# Reshaping a minibinder's interface with an HNH motif protein

The target was a *Nocardioides* sp. protein containing an HNH endonuclease signature motif, or possibly one domain of it.

Target: EVPDRIREQSVLLNPTCVFPWCTRSARGCDSDHIQPYDAGGSTASDNIAPLCRRHHRLKTHGGWRYTRLDPGSFLWNSPHGYTYLRDPTGTTDVTGDVSRDRRPPPDRRPDLSPDRRP

Starting binder: PSKSEIDGQIMWGIVKIEDYIDEYKNVTKEDVKKFIKKYVLPNLPEEFREMFYELIEYLDKADSEKSIDDLLEEKRKELHKKYVENQ

Here is the predicted structure of the unmutated complex.
């Protein structure tokens, strides 16, 4: 279990889930051990990062792996062997077959309300 | 496009849909289809849009008992197999 102080430090360092392209608020995220606890990973702010429940499961069970390069930057490896850099500006494809970033640019969230249910 | 670029476009779109579902309450299949049409498709290069039209069709035809989460995971795997693993 991660102490509240360490969780708060991780949220301040990384305000959103650190999975590629994710923008879920870190306050709703799990506190993930970058190096797993059962593999000797410490419970310290330099080894704790926020992952939303979905992407935490994907890291745990889906073959995605990551390391921290510095407090706000993470290097992710997909289960297909591709590499993505997540930093404060977004996500960039940095696989060895590097090309121009072809991802759509971030844009404003659409003004779509979910259909309300009775 | 390279395999890593295709992988990235699939995941970008899926992650945006997942963020949408997680941010709002009571998101339905119809809400997801509207989100894809208004947000995901316009922000994808044209050569990647077919993958998300396939997802829209899958949501339309899917068994009503499967959750949106299950449908997304199934299609994510299928898209990777079809467009990334199989070239």
């Amino acid at each position: 279990e991660v102490p509240d102080r360490i969780r708060e430090q991780s949220v301040l360092l990384n305000p959103t889930c650190v999975f590629p392209w994710c923008t879920r608020s870190a306050r709703g995220c799990d506190s993930d051990h970058i190096q797993p606890y059962d593999a000797g990973g410490s419970t310290a702010s330099d080894n704790i990062a926020p992952l939303c429940r979905r992407h935490h499961r994907l890291k745990t069970h889906g073959g995605w792996r990551y390391t921290r390069l510095d407090p706000g930057s993470f290097l992710w490896n997909s289960p297909h062997g591709y590499t993505y850099l997540r930093d404060p500006t977004g996500t960039t494809d940095v696989t060895g077959d590097v090309s121009r970033d072809r991802r759509p640019p971030p844009d404003r969230r659409p003004d779509l309300s979910p259909d309300r249910r009775p | 496009p390279s395999k890593s670029e295709i992988d990235g476009q699939i995941m970008w779109g899926i992650v945006k849909i997942e963020d949408y579902i997680d941010e709002y309450k009571n998101v339905t299949k119809e809400d997801v289809k509207k989100f894809i049409k208004k947000y995901v498709l316009p922000n994808l290069p044209e050569e990647f849009r077919e993958m998300f039209y396939e997802l829209i069709e899958y949501l339309d035809k899917a068994d009503s008992e499967k959750s949106i989460d299950d449908l997304l995971e199934e299609k994510r795997k299928e898209l990777h197999k079809k467009y990334v693993e199989n070239q």

Nothing was measured: the structures and the effects of each sequence change all came from computational prediction.

The 87-residue binder lay against the target mainly through its first helix. One end met target Y82, Y84 and D93, the middle set M11, W12 and V15 against the patch around target W21, and the acidic far end faced target R24, R54 and R109. Helix 2 rested on target P110, L112 and P114, while helix 4 reached target R54, H80 and Y82. Below, residues are the binder's unless marked as the target's.

## Design 1: S4Y and H80N

S4 lay against target Y82 and T95 and hydrogen-bonded to target Y84 and D93. Binder H80 touched the target's own H80. The pair was predicted to make binding far worse and was dropped. No reliable pose emerged, but tyrosine may have been too bulky for the serine's niche.

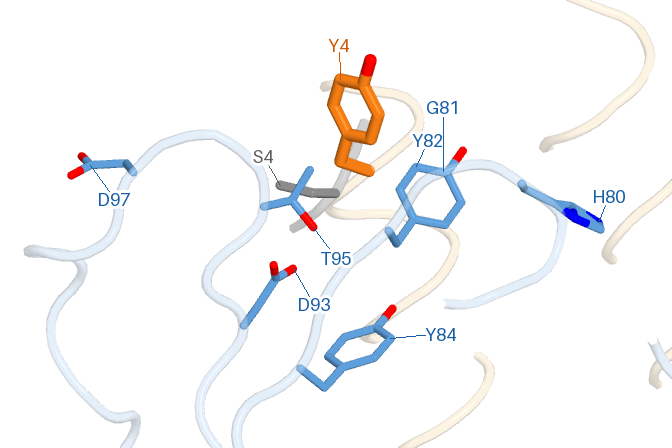
S4Y near target Y82, Y84, D93 and T95, with the old side chain gray, the new one orange and target residues blue. In every panel, a dashed line is a polar contact in that particular model; the text follows the consensus of the predictions, so the two can differ.

## Design 2: S4I and D22Y

Isoleucine replaced the same serine, and tyrosine replaced D22, which touched target R24 and formed a salt bridge with target R54. Modelled association deteriorated sharply, so the starting design stayed. The placement was uncertain; losing either the serine's hydroxyl or the aspartate's charge could have mattered.

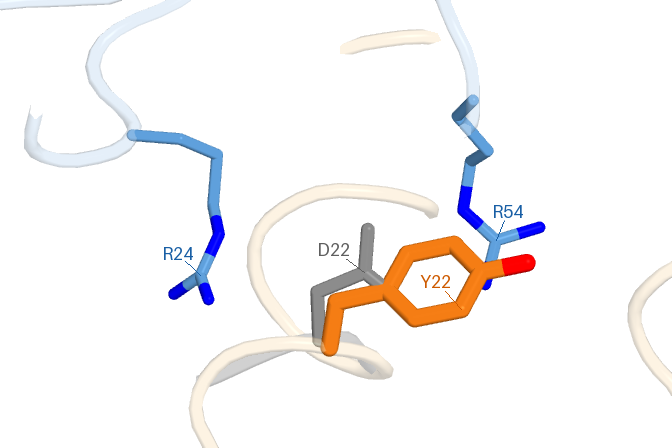
D22Y beside target R24 and R54, with the variant overlaid on the earlier pose.

## Design 3: E5W and V15L

E5 rested against target R102, and V15 nestled among target F19, W21, C22 and H55. The predicted hold loosened greatly, and both substitutions were discarded. Without a dependable structure the cause remained open, though leucine may have overfilled the space around valine.

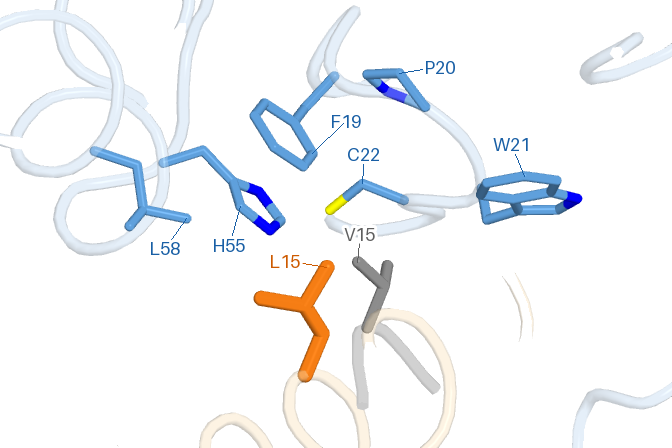
V15L among target F19, W21, C22 and H55.

## Design 4: K38L and D69G

K38 lay on target L112, while D69 paired with target R54. With these substitutions, the binder was expected to bind far more loosely, and neither was kept. It could not be placed with confidence. Glycine removed a charge partner for the arginine and may also have destabilized helix 4.

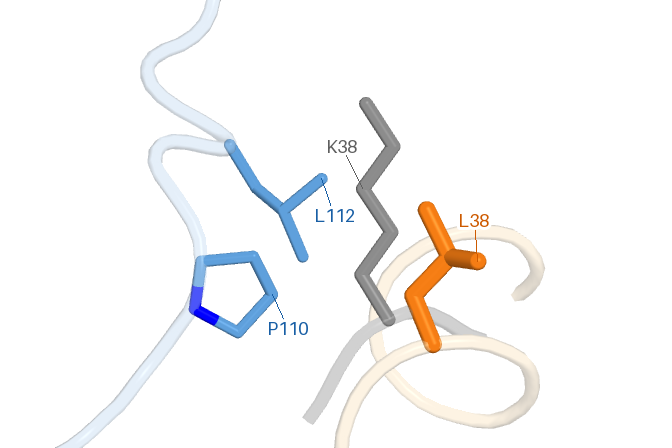
K38L near target P110 and L112.

## Design 5: D7E and D31N

D7 touched target Y82 and hydrogen-bonded to target Y84; D31 sat against target P114. The variant's predicted grip was far tighter, making it the best design so far. E7 lay against both tyrosines and hydrogen-bonded to target S78, H80 and Y84, whereas N31 only grazed the proline. Glutamate's extra methylene probably brought its carboxylate within reach of more partners, although the substitutions were not tested separately.

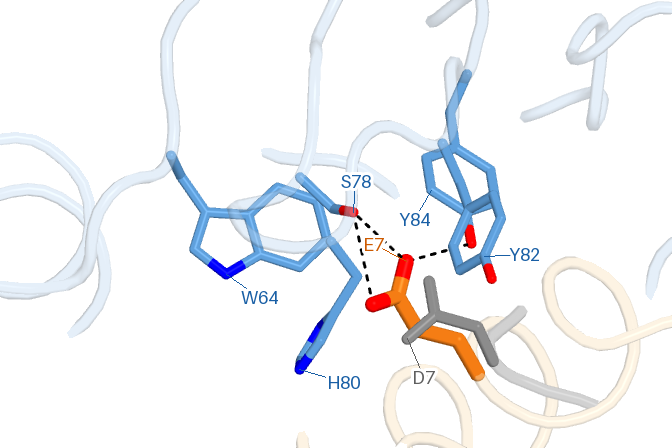
D7E with target W64, S78, H80, Y82 and Y84.

## Design 6: Y24F and E85R

Y24 covered target S113 and P114, and E85 hydrogen-bonded to target H80. The binder bearing this pair was predicted to stick far worse, so design 5 remained in place. F24 retained only the serine contact, and R85 found no stable partner. The charge reversal may have been costly against such an arginine-rich target.

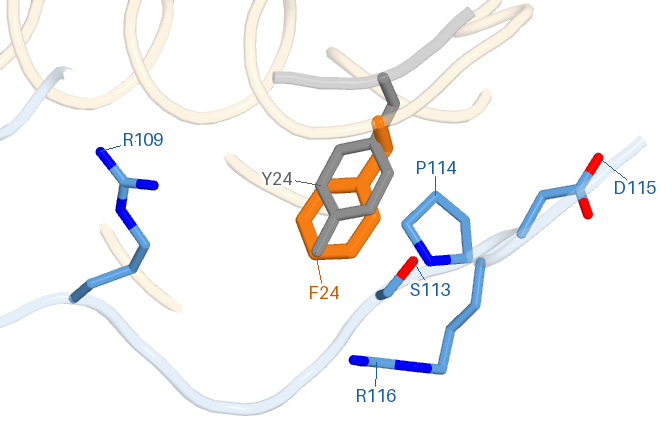
Y24F near target S113 and P114.

## Design 7: E18M and E23D

E18 lay along target R54 and hydrogen-bonded to target H55, while E23 formed a salt bridge with target R109. These substitutions improved predicted binding, and both were carried forward. M18 kept the arginine contact without the hydrogen bond. D23 paired with target R24 as well as R109, suggesting that the shorter acid sat better between them, though methionine may have contributed too.

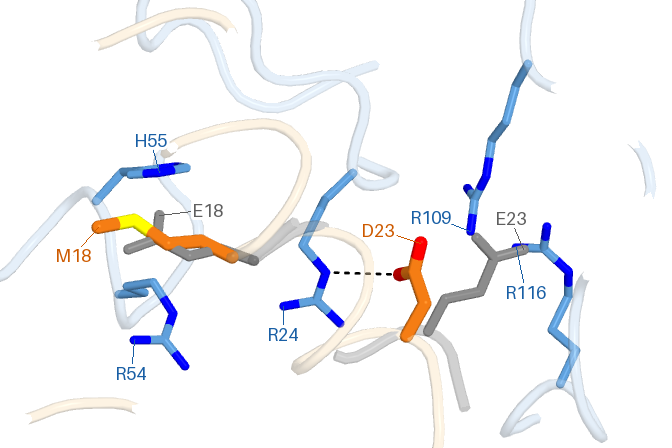
E23D and E18M with target R24, R54, H55 and R109.

## Design 8: S2T and S4Y

S2 had no lasting contact, while S4 still sat among target Y82, Y84, D93 and T95. Computed association fell off steeply, leaving design 7 as the best design so far. No trustworthy pose resulted. Enlarging S4 had now accompanied a large decline with different companion substitutions, pointing to a need for a small, polar side chain.

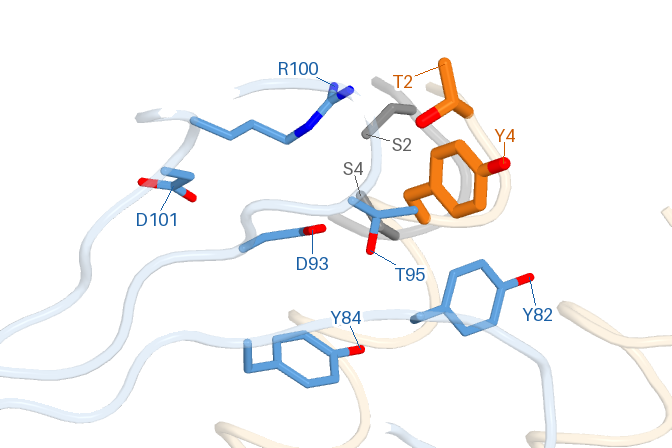
S4Y and S2T near target Y82, Y84, D93 and T95.

## Design 9: N43H and D69T

N43 only brushed target P106, and D69 was salt-bridged to target R54. The modelled hold became much looser, and the pair was set aside. The binder's position was again unresolved. Threonine, like glycine earlier, lacked the negative charge, making the lost bridge a plausible common cause.

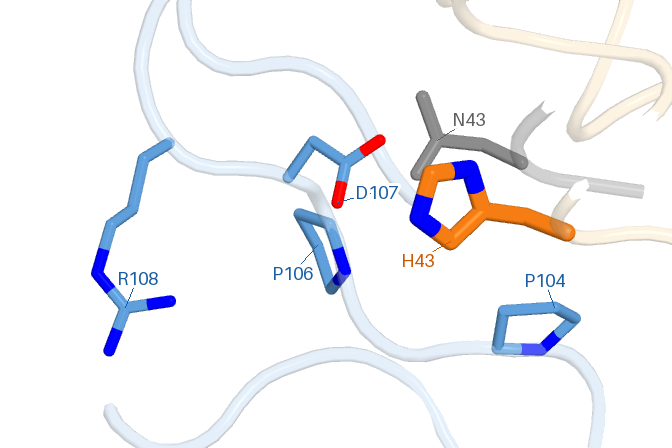
N43H near target P104 and P106.

## Design 10: E5K and D19E

E5 made a backbone hydrogen bond with target D93. D19 touched target C22 and R24 and hydrogen-bonded to the backbone of target T23. Once altered, the binder was predicted to bind more loosely, so design 7 stood. The pose shifted, and K5 scarcely reached the target. E19 kept its T23 and R24 contacts but approached target D111, where like charges may have repelled.

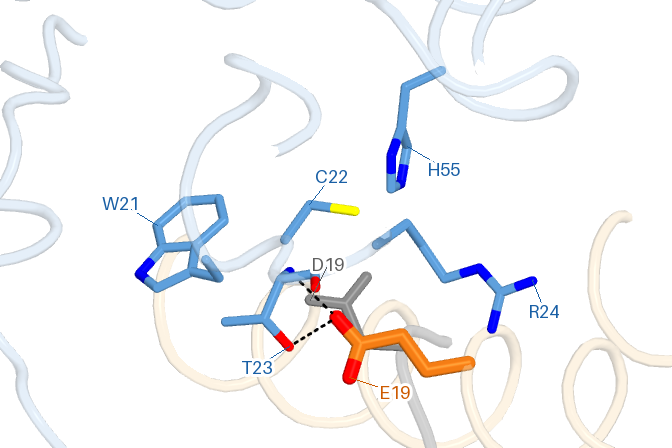
D19E beside target C22, T23 and R24.

## Design 11: M18F and H80M

M18 rested on target R54, and binder H80 on target H80. The expected grip was tighter, and this became the best design so far. Both new residues kept the same partners. Elsewhere, E7 gained contact with target W64 and Y84, and E5 paired with target R102. An aromatic ring can lie favorably against arginine, but the contacts did not reveal which substitution helped.

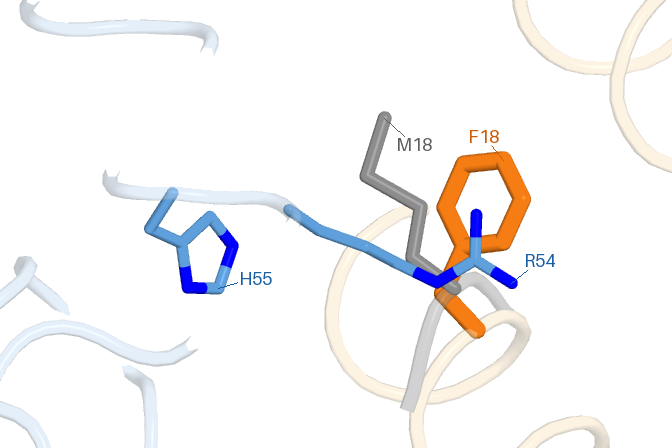
M18F beside target R54 and H55.

## Design 12: Y20I and K25D

Y20 lay against target L112 and hydrogen-bonded to its backbone; K25 skimmed target P114. This binder was predicted to stick less well than design 11 and was not retained. The pose moved, and neither new residue held a contact. Isoleucine lacked tyrosine's reach and hydroxyl, which probably mattered at the target's leucine.

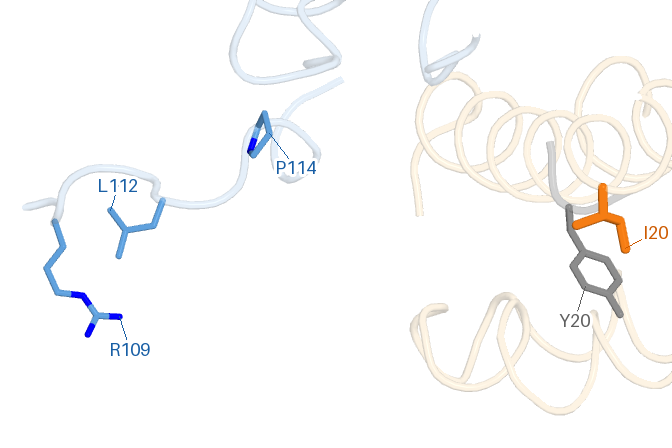
Y20I near target R109, L112 and P114.

## Design 13: I21L and D22N

I21 made only glancing contact with target R54, the salt-bridge partner of D22. The substitutions made predicted binding worse and were dropped. L21 settled against that arginine and N22 hydrogen-bonded to it, but D19 lost its bridges to target R24 and R109. A neutral amide apparently could not replace the acid in this charged network.

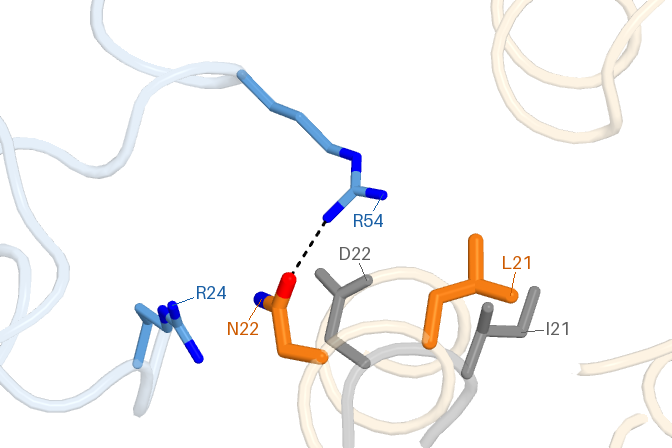
D22N and I21L with target R24 and R54.

## Design 14: F18Q and N26G

F18 lay on target R54, and N26 was just within reach of target P114. Modelled association seemed to hold, and design 11 was kept. Q18 touched the arginine and hydrogen-bonded to target H55, while G26 made no lasting contact. Position 18 evidently did not require a ring; a polar contact may have compensated.

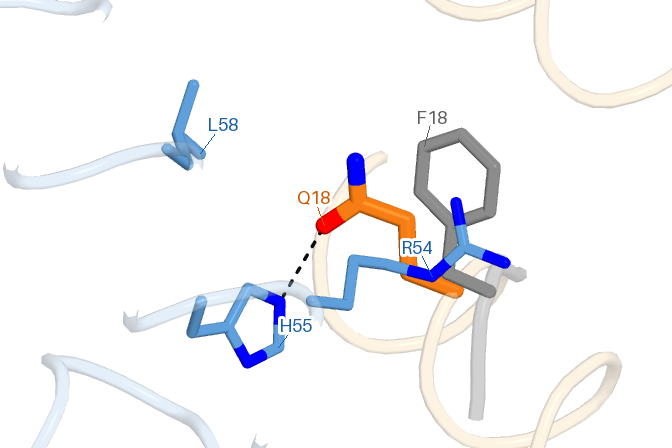
F18Q near target R54, H55 and L58.

## Design 15: D22L and F35Y

D22 paired with target R54, and F35 rested on target R109 and L112. The computed hold loosened greatly, so neither substitution went forward. L22 touched target R24 but could form no salt bridge, and Y35 only grazed target L112. As with tyrosine and asparagine at position 22, the missing charge was a likely contributor.

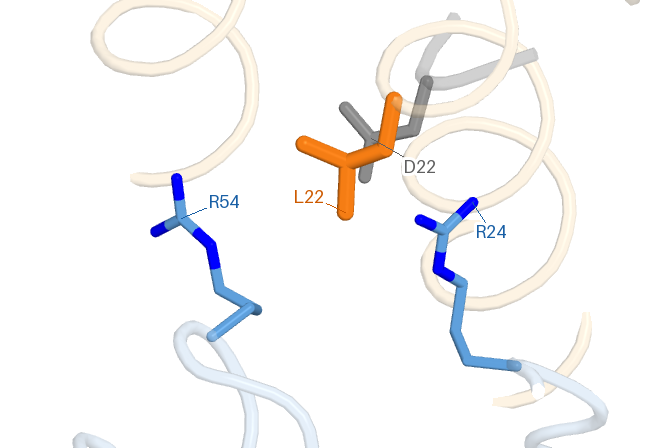
D22L beside target R24 and R54.

## Design 16: K16R and N43K

K16 hydrogen-bonded to the backbone of target W21, and N43 lightly touched target R103 and P104. With both replaced, the binder was expected to bind about as before, and design 11 stayed. The pose shifted, yet R16 preserved the hydrogen bond, while K43 remained peripheral. Either long, basic side chain seemed able to serve at position 16.

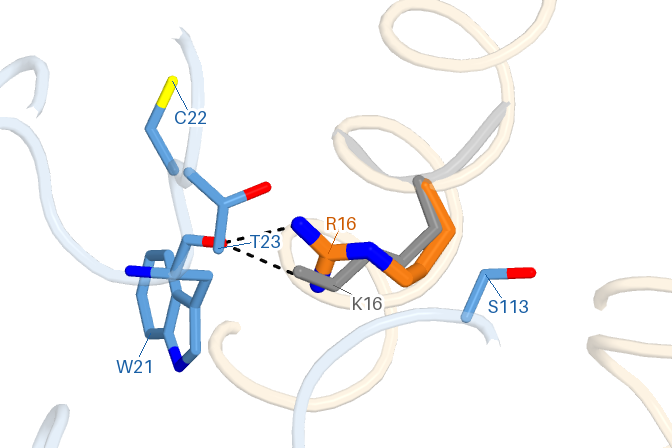
K16R near target W21, C22 and T23, with the old binder overlaid on the new pose.

## Design 17: M11L and V84G

M11 sat against target F19, W21 and W64, and V84 against target H80. The variant's predicted grip was far looser, and it was discarded. L11 kept those aromatic partners and added target Y84; G84 made a backbone hydrogen bond with target Y82. However, S4 lost its bond to target Y84, and E7 left target W64. Branched leucine may have disturbed these neighbors, or glycine may have weakened helix 4.

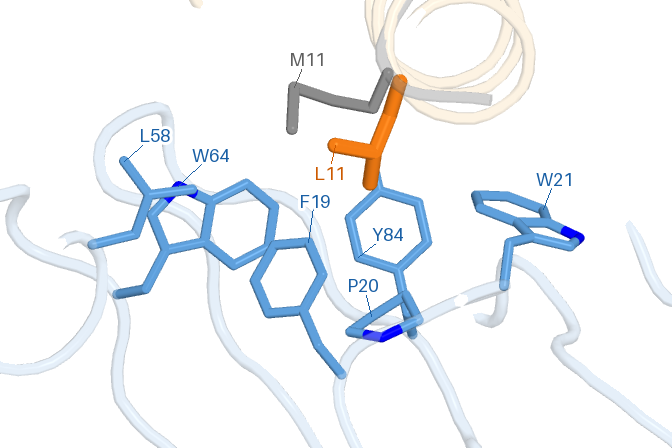
M11L among target F19, W21, W64 and Y84.

## Design 18: K25E and V84I

K25 lay at the fringe of target P114, and V84 touched target H80. The binder bearing this pair was predicted to stick about as well as design 11, which was retained. E25 stayed marginal, while I84 also reached target Y82. Position 84 appeared to tolerate a slightly larger hydrophobic residue, without clear benefit.

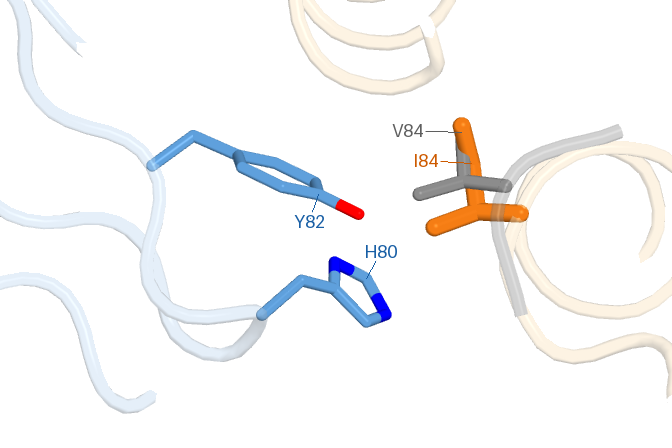
V84I beside target H80 and Y82.

## What the predictions favor

The best overall was design 11, carrying D7E, E18F, E23D, D31N and H80M. Its interface was confidently modelled, and its predicted binding was far better than the start's.

Final binder: PSKSEIEGQIMWGIVKIFDYIDDYKNVTKENVKKFIKKYVLPNLPEEFREMFYELIEYLDKADSEKSIDDLLEEKRKELMKKYVENQ

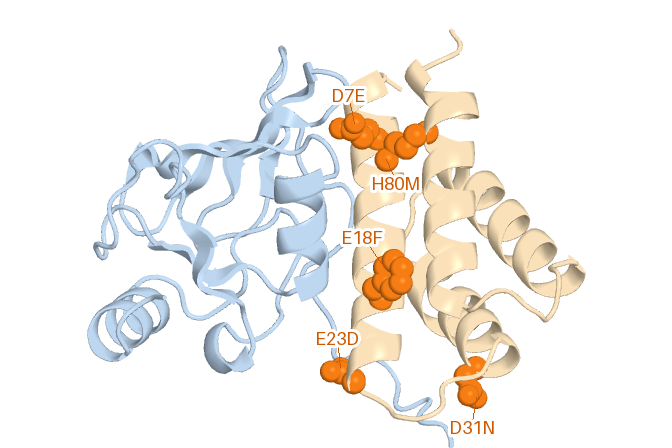
The final complex, with the target pale blue, the binder pale orange and side chains that differ from the start as orange spheres.

Because substitutions came in pairs, preferences at single positions remain inferences. Along helix 1, the predictions favored a small serine at 4, a glutamate at 7 long enough to reach target S78, H80 and Y84, and hydrophobic M11, W12 and V15 on the patch around target W21. They also favored aspartates at 19, 22, 23 and 69, facing target R24, R54 and R109. Y20, Y24 and F35 supplied aromatic cover for the target's L112 to P114 stretch, and M80, V84 and E85 met target H80.

There appeared to be latitude for lysine or arginine at 16, phenylalanine or glutamine at 18, and valine or isoleucine at 84. The predictions argued most consistently against enlarging S4 or removing the charge at 22 or 69. More tentatively, they disfavored leucine at 11 or 15, glycine in helix 4, and turning E5 or E85 into a basic residue against this arginine-rich target.